The target is a GGDEF domain-containing protein from Rhizobium mongolense: MERIGKNEPVLTLERLPLISELAMIDAAIVAYGQVSDDLHRTNSILQGLAEKDPLTGLANRRTFESYLAAVLTRPAISSPGVAIMMIDIDHFKSVNDTFGHLAGDRSLVAVANVLTSVPWQANHLAARYGGEEFVVVLEECSLEQAIERAEWLRRSVQELNIETGTGPFLRLTASVGIAVANSVSDQPPDIIARADRALYTAKKNGRNNVQVASLDIGISKAG

The starting nanobody, numbered sequentially along its chain: QVQLVESGGGLVQSGDSLRLSCTASGRSISDLAVGWYRQAPGKRRELVADIFPSGNTLYADSVKGRFTISRDNTKDTVYLQMNSLKPEDTAVYYCNADDRKTAVDYWGKGTQVTVSS

Modelled complex:
């Protein structure tokens, strides 16, 4: 075993540390590039998770709220207004309780697929709003057009056959509440609340139907 | 109560046309949405065309441009003109009238359309 190392620190020290520092700098540059690439990939994945529902592939609630806010601030001088639909799967808790969460998840995916197939004929965004709730925003859409699209949606959901793995297919219905922005002063919470009240009415009227928000116009207090 | 009877189905060749009819009895359907559905073997029933009391129509992407739904309220009849038929259009076609006021759907018994290649 040679003892050459004893004498190297003085004369070779500056050369060895300098060469080692350059090699370490090169390694750090390579490592920085790898970390930078990983960070960009991770950020792209995180953006997708921040914008979409992982089960259904629809926009998530946050994306819907941003979209609705942006749409309500756009000028629409001579166009029909903005319509919003709140949609809820009827008796969804019973689906999960009776057939398990896998059948519930299949139901959510199937309804989401119907939402993408509706002939909206307008700029729109469809989103998962909550557990069994969905929402659609339609730009430049009259109330009559919104009702017609909602009826297509409701009828199509009614025709779904959901595999449960046991016996007959699971059948679903959905209830829909519609609201239309009636002034530039409508804020996202206001139109959402009107659509949600219409959805509640749809459920009270026996589910599997479409209801339209009242424009604060009083139905006579007859009863 | 509404009863719906479909007619006009049959066996045709690819590229041919057929016209289906759906005639209502029991009451007027002029204030109802009327839809055509189809069900191919082993598949779920699907909505392919709607006509509303407004006269507005909607079509599934798979039939848009080839199928035309129309209504003659004086005869309480809804038609589906099917042009450029394809083998994948083979199905039983059902007429449905939807009474939104009562939440009651009325269905016909269906008519078979078979398109051979």

All structures and binding outcomes here are computed predictions, not measurements.

## Round 1: Asp98Arg

The binder's Asp98, in CDR3, forms salt bridges with target Arg154 and Arg155, rests against Arg155 and lies near the like-charged Glu151. With Asp98Arg, predicted binding is far looser than for the starting design, which remains the baseline. No reliable bound arrangement emerges, probably because the substitution sets a positive charge against two arginines.

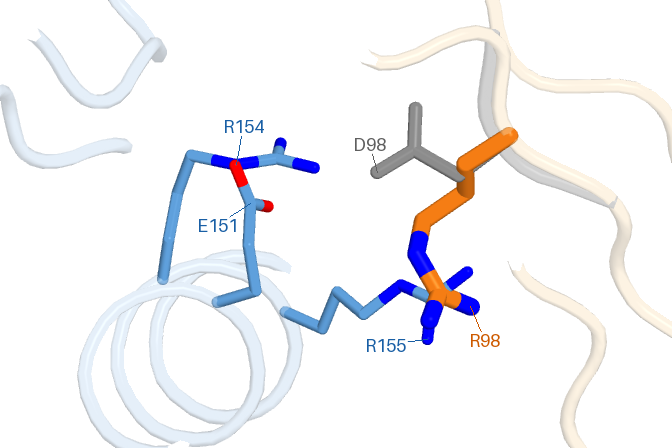
Asp98Arg overlaid on the baseline pose, with the old side chain gray, the new one orange and target Glu151, Arg154 and Arg155 blue. Each close-up shows one of several predicted models, with close polar atoms joined by dashes; only those that persist from model to model count as bonds in the text.

## Round 2: Leu32Tyr

Leu32, in the binder's CDR1, makes no persistent contact with the target. For predicted binding, Leu32Tyr is beneficial, and it joins the baseline. Tyrosine makes no persistent contact either, so the contacts do not explain the gain.

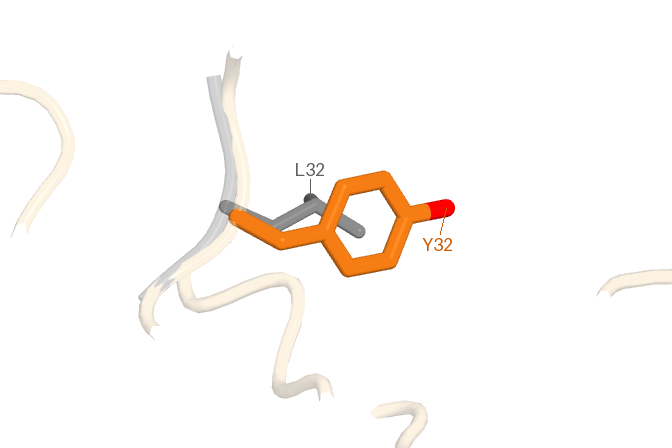
Leu32Tyr, with no target residue close enough to draw.

## Round 3: Phe52Ala

The binder's Phe52, in CDR2, lies against target Glu148. With Phe52Ala applied, modelled binding is greatly reduced, and the baseline stands. The binder can no longer be placed with confidence, which suggests that a methyl group cannot replace the ring's broad packing surface.

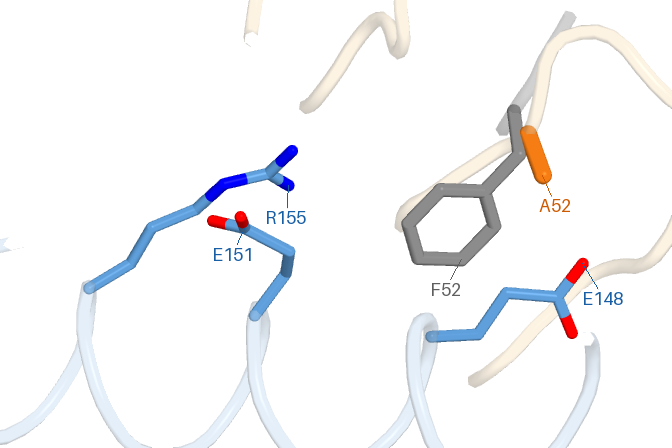
Phe52Ala with target Glu148, Glu151 and Arg155.

## Round 4: Thr57Pro

Thr57 sits in the binder's CDR2 without a lasting target contact. With Thr57Pro installed, the design is predicted to be a far inferior binder, so threonine stays. Proline gains no contact, and binder Arg45 loses its packing against target Glu159. Proline restricts the backbone and removes an amide hydrogen, so it may distort the segment carrying the binder's Asn56 and Leu58.

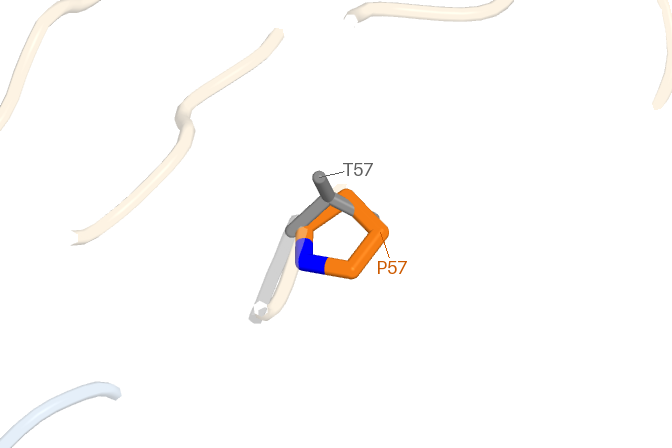
Thr57Pro, with no target residue within drawing range.

## Round 5: Asp98Ile

In the current baseline, binder Asp98 pairs with target Arg154, leans on Arg155 and sits near Glu151. Swapping in Asp98Ile is expected to leave a weaker binder, and it is not kept. Isoleucine only grazes the two arginines, apparently giving up the salt bridge for little packing in return.

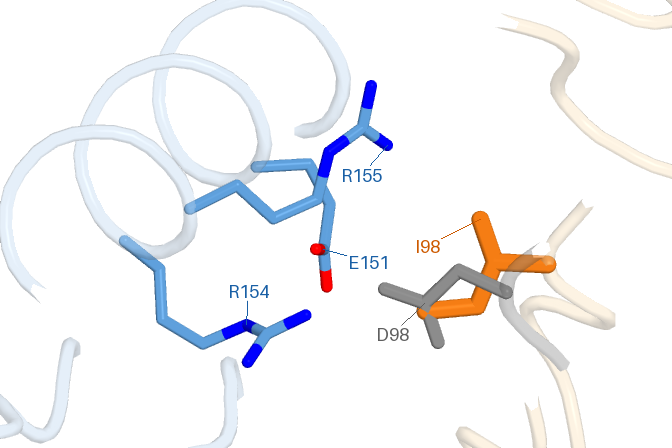
Asp98Ile with target Glu151, Arg154 and Arg155.

## Round 6: Leu58Phe

Leu58, in the binder's CDR2, nestles against target Pro119, Arg149 and Trp152. Against the baseline, Leu58Phe loses heavily on predicted binding and is dropped. No dependable complex results. The rigid ring is plausibly too bulky for the space that leucine fills.

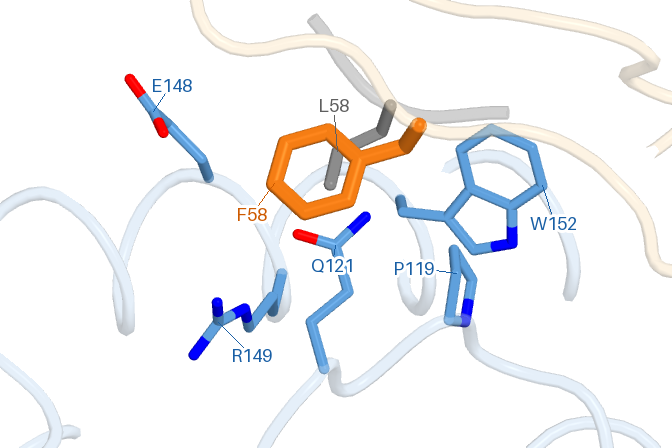
Leu58Phe with target Pro119, Gln121, Glu148, Arg149 and Trp152.

## Round 7: Leu58Gln

Leu58Gln puts an amide where the binder's leucine meets target Pro119, Arg149 and Trp152. Computed binding is far looser than the baseline's, and leucine is retained. The binder's placement becomes uncertain, perhaps because a polar group is costly to bury against proline and tryptophan rings.

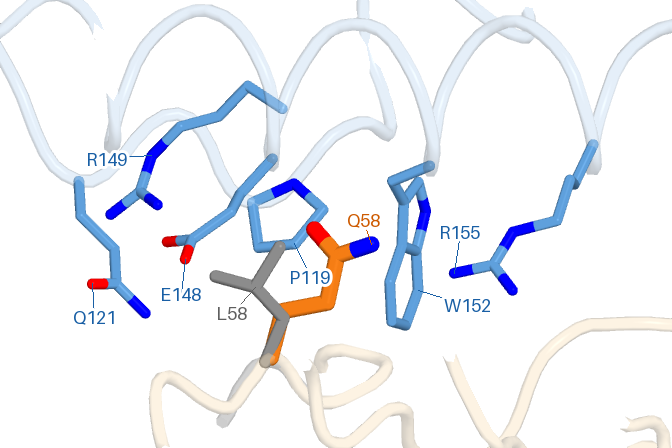
Leu58Gln overlaid on the baseline pose, with target residues including Pro119, Arg149 and Trp152.

## Round 8: Tyr59His

The binder's Tyr59, in CDR2, only brushes target Pro119 and Trp152. For predicted binding, Tyr59His is about neutral, and the baseline is unchanged. Histidine keeps the same faint contacts, while binder Asp98 stops packing against target Arg155. The side chain at position 59 seems to contribute little.

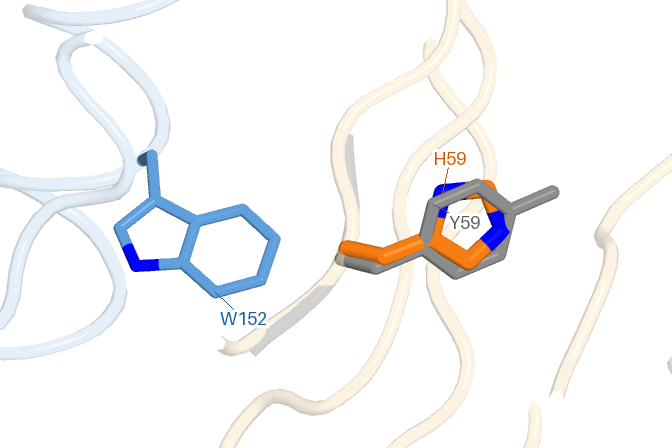
Tyr59His with target Trp152.

## Round 9: Leu58Ile

Leu58Ile moves the branch point of the binder side chain that contacts target Pro119, Arg149 and Trp152. With it applied, modelled binding is sharply reduced, so it is set aside. Isoleucine reaches the same residues and also target Glu148, but binder Arg45 no longer rests on target Glu159. Branching nearer the backbone may shift how the whole binder sits.

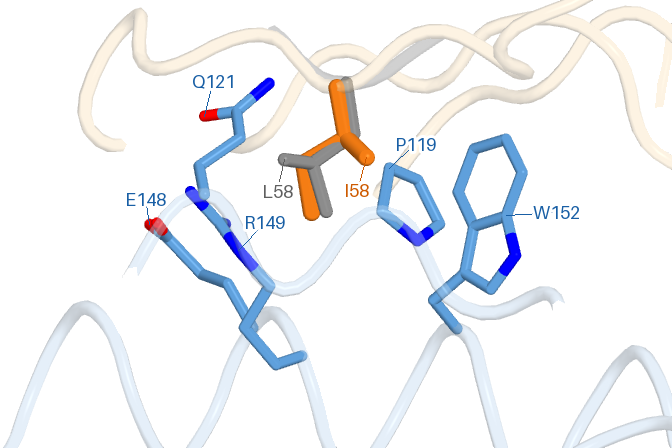
Leu58Ile with target Pro119, Gln121, Glu148, Arg149 and Trp152.

## Round 10: Phe52Ile

Phe52Ile replaces the binder's ring on target Glu148 with a branched aliphatic group. With it installed, the design is expected to be a much poorer binder, and phenylalanine stays. No well-defined complex is found, suggesting that hydrophobicity alone cannot stand in for the ring's flat shape and reach.

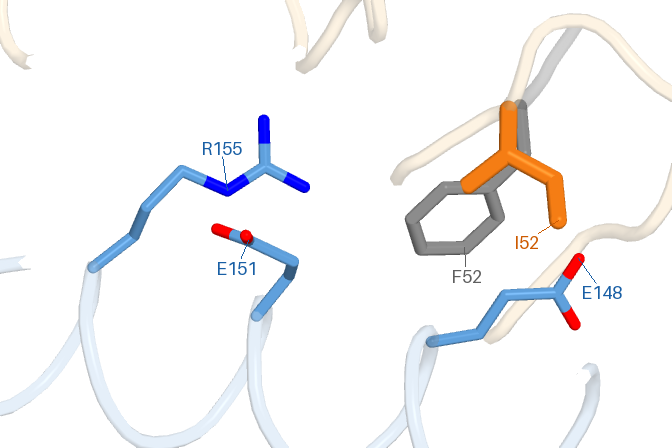
Phe52Ile overlaid on the baseline pose, with target Glu148, Glu151 and Arg155.

## Round 11: Ser54Leu

Ser54, in the binder's CDR2, hydrogen-bonds to target Glu148. Swapping in Ser54Leu leaves a far weaker binder in the prediction, and the baseline holds. The variant has no convincing bound position. Leucine's side chain cannot donate that bond and probably crowds an acidic patch with nonpolar bulk.

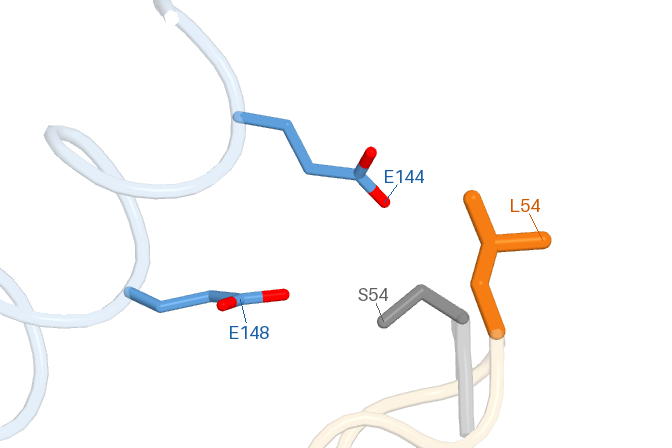
Ser54Leu with target Glu144 and Glu148.

## Round 12: Asn56Asp

The binder's Asn56, also in CDR2, lies against target Glu148 and hydrogen-bonds to it. Against the baseline, Asn56Asp loses by a wide margin on computed binding and is discarded. Aspartate still touches Glu148, but the hydrogen bond gives way to neighboring negative charges. Since the shape hardly changes, the lost bond and the repulsion are the likely causes.

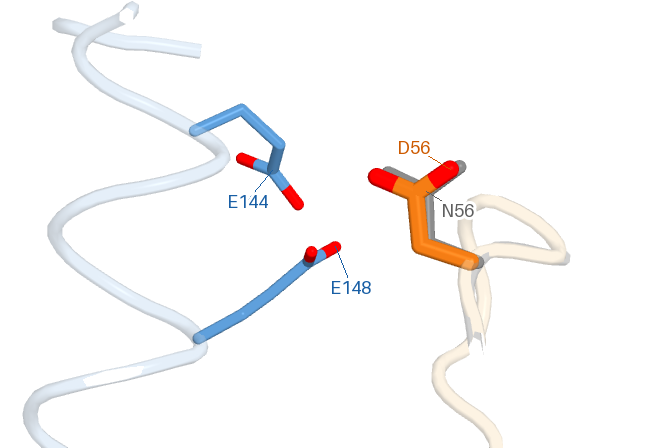
Asn56Asp with target Glu144 and Glu148.

## Round 13: Arg100Leu

Arg100, in the binder's CDR3, rests on target Glu151, though the baseline lacks the salt bridge they share in the starting design. With Arg100Leu, predicted binding is tighter, and the substitution is carried forward. Leucine keeps the packing, and binder Asp98 no longer lies close to Glu151's charge. A nonpolar contact appears sufficient here, and the eased repulsion may help.

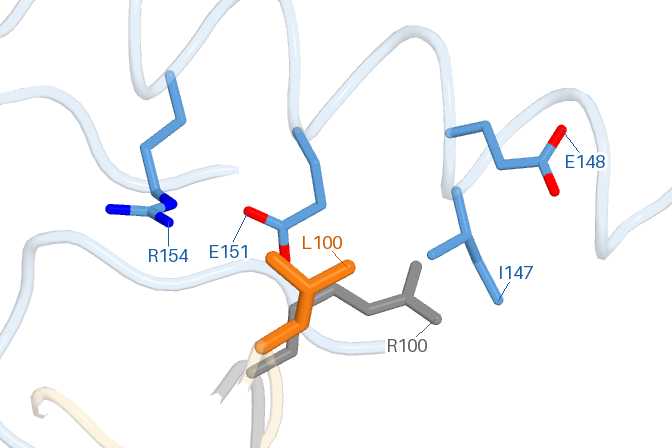
Arg100Leu with target Ile147, Glu148, Glu151 and Arg154.

## Round 14: Phe52Lys

Phe52Lys places a flexible, positive side chain where the binder's ring covers target Glu148. For modelled binding, it is severely detrimental and is not adopted. No trustworthy pose is obtained, so an opposite charge seems unable to make up for the ring's packing.

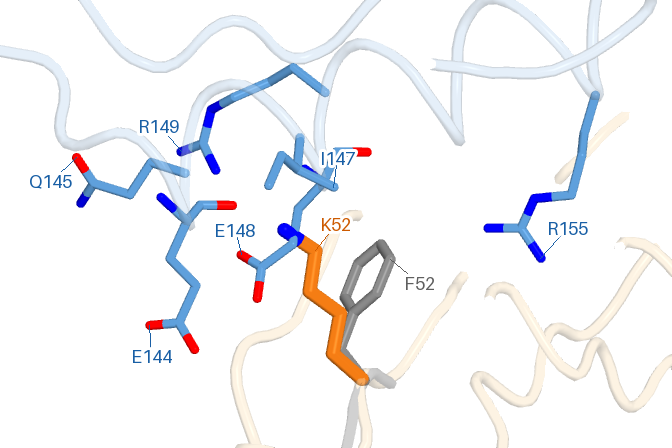
Phe52Lys overlaid on the baseline pose, with target residues including Glu144, Glu148, Arg149 and Arg155.

## Round 15: Asp98Leu

With Leu100 now in the binder, Asp98 retains only its salt bridge to target Arg154. With Asp98Leu applied, predicted binding is enhanced, and this becomes the baseline. Leucine settles against target Glu151 and Arg155, presumably along their hydrocarbon stems, which may outweigh the lost bridge. Its shape may fit better than isoleucine's, but Asp98Ile is assessed alongside Arg100, so shape and background cannot be separated.

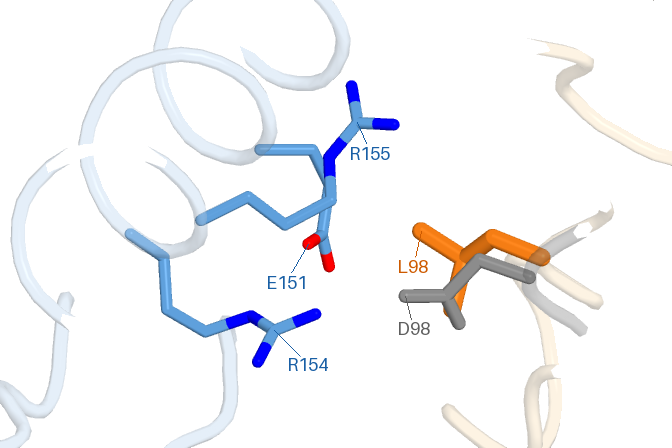
Asp98Leu with target Glu151, Arg154 and Arg155.

## Round 16: Ser54Asn

Ser54Asn exchanges the binder hydroxyl that bonds to target Glu148 for an amide. With it installed, the design is predicted to be a roughly equivalent binder, so serine stays. Asparagine preserves that bond and adds packing and hydrogen bonding with target Glu144. Donating to Glu148 seems to be what matters, as the added contacts bring no clear gain.

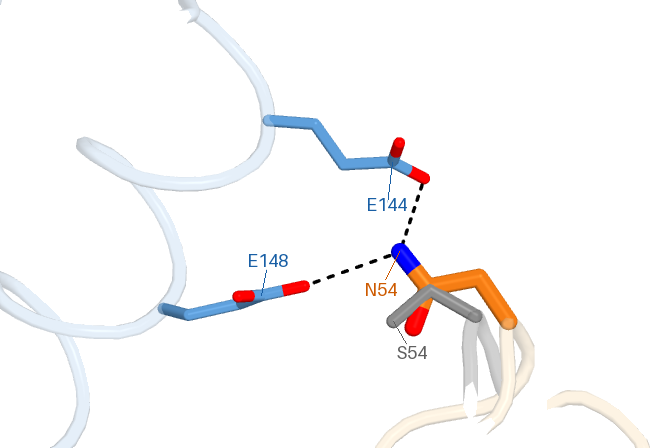
Ser54Asn with target Glu144 and Glu148.

## Round 17: Phe52Gln

Phe52Gln offers target Glu148 a neutral amide in place of the binder's ring. Swapping it in is expected to leave a much weaker binder, and the baseline is kept. As with alanine, isoleucine and lysine, the complex is left unresolved, again pointing to a need for a large, flat side chain.

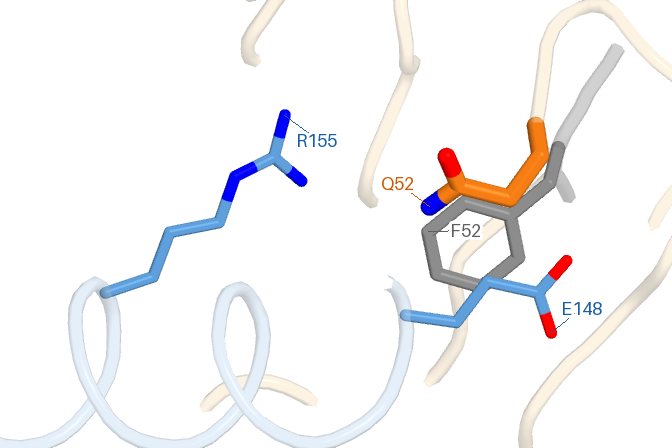
Phe52Gln with target Glu148 and Arg155.

## Round 18: Tyr59Ser

Tyr59Ser removes the ring from a binder residue that just skims target Pro119 and Trp152. Against the baseline, it roughly ties on predicted binding and is not carried forward. Serine makes the same marginal contacts, consistent with a position peripheral to the interface.

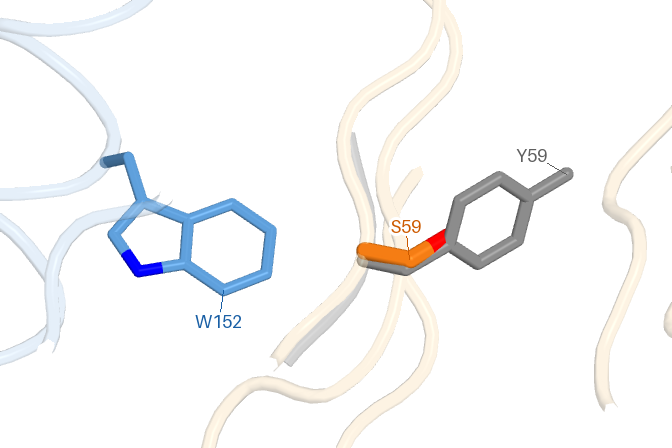
Tyr59Ser with target Trp152.

## The final design and what the target favors

The best design carries Leu32Tyr+Asp98Leu+Arg100Leu. It has a confidently modelled interface and is predicted to bind far better than the start.

Its sequence is: QVQLVESGGGLVQSGDSLRLSCTASGRSISDYAVGWYRQAPGKRRELVADIFPSGNTLYADSVKGRFTISRDNTKDTVYLQMNSLKPEDTAVYYCNALDLKTAVDYWGKGTQVTVSS

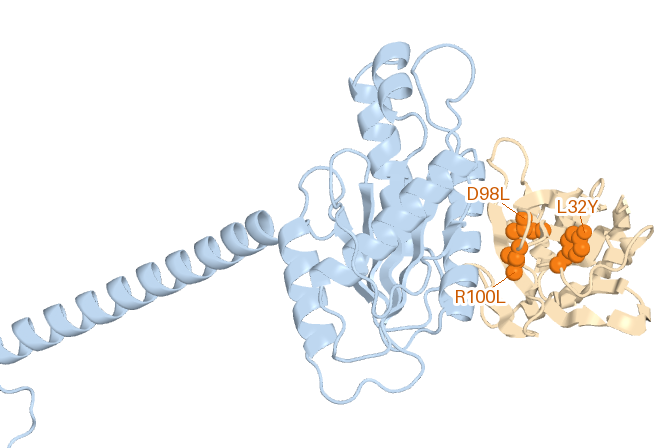
The final complex, with the target pale blue, the binder pale orange and the side chains from Leu32Tyr+Asp98Leu+Arg100Leu as orange spheres.

The predictions favor a binder whose CDR2 closely fits the helical surface around target Glu148 and Trp152. That means the Phe52 ring against Glu148, neutral hydrogen-bond donors beside it (serine or asparagine at 54, asparagine at 56), and Leu58 against target Pro119, Arg149 and Trp152.

Other binder residues complete the modelled interface, though no round tests them. Leu47, Asp50 and Ala60 contact target Trp152, and Asp50 forms a salt bridge with target Arg155. Framework residues Tyr37 and Arg45 meet target Glu159, the latter with a salt bridge, while Arg44 lies against target Leu160.

In CDR3, the predictions prefer leucine at 100 and, with that in place, at 98, even though the facing surface is charged. Tyrosine is favored at binder position 32 for reasons the contacts do not reveal, and position 59 tolerates histidine or serine.

The binder changes to avoid, by these predictions, are removing the ring at 52, nonpolar bulk at 54, negative charge at 56, proline at 57, and a different shape or polarity at 58. Arginine and isoleucine at 98 are also disfavored, at least alongside Arg100.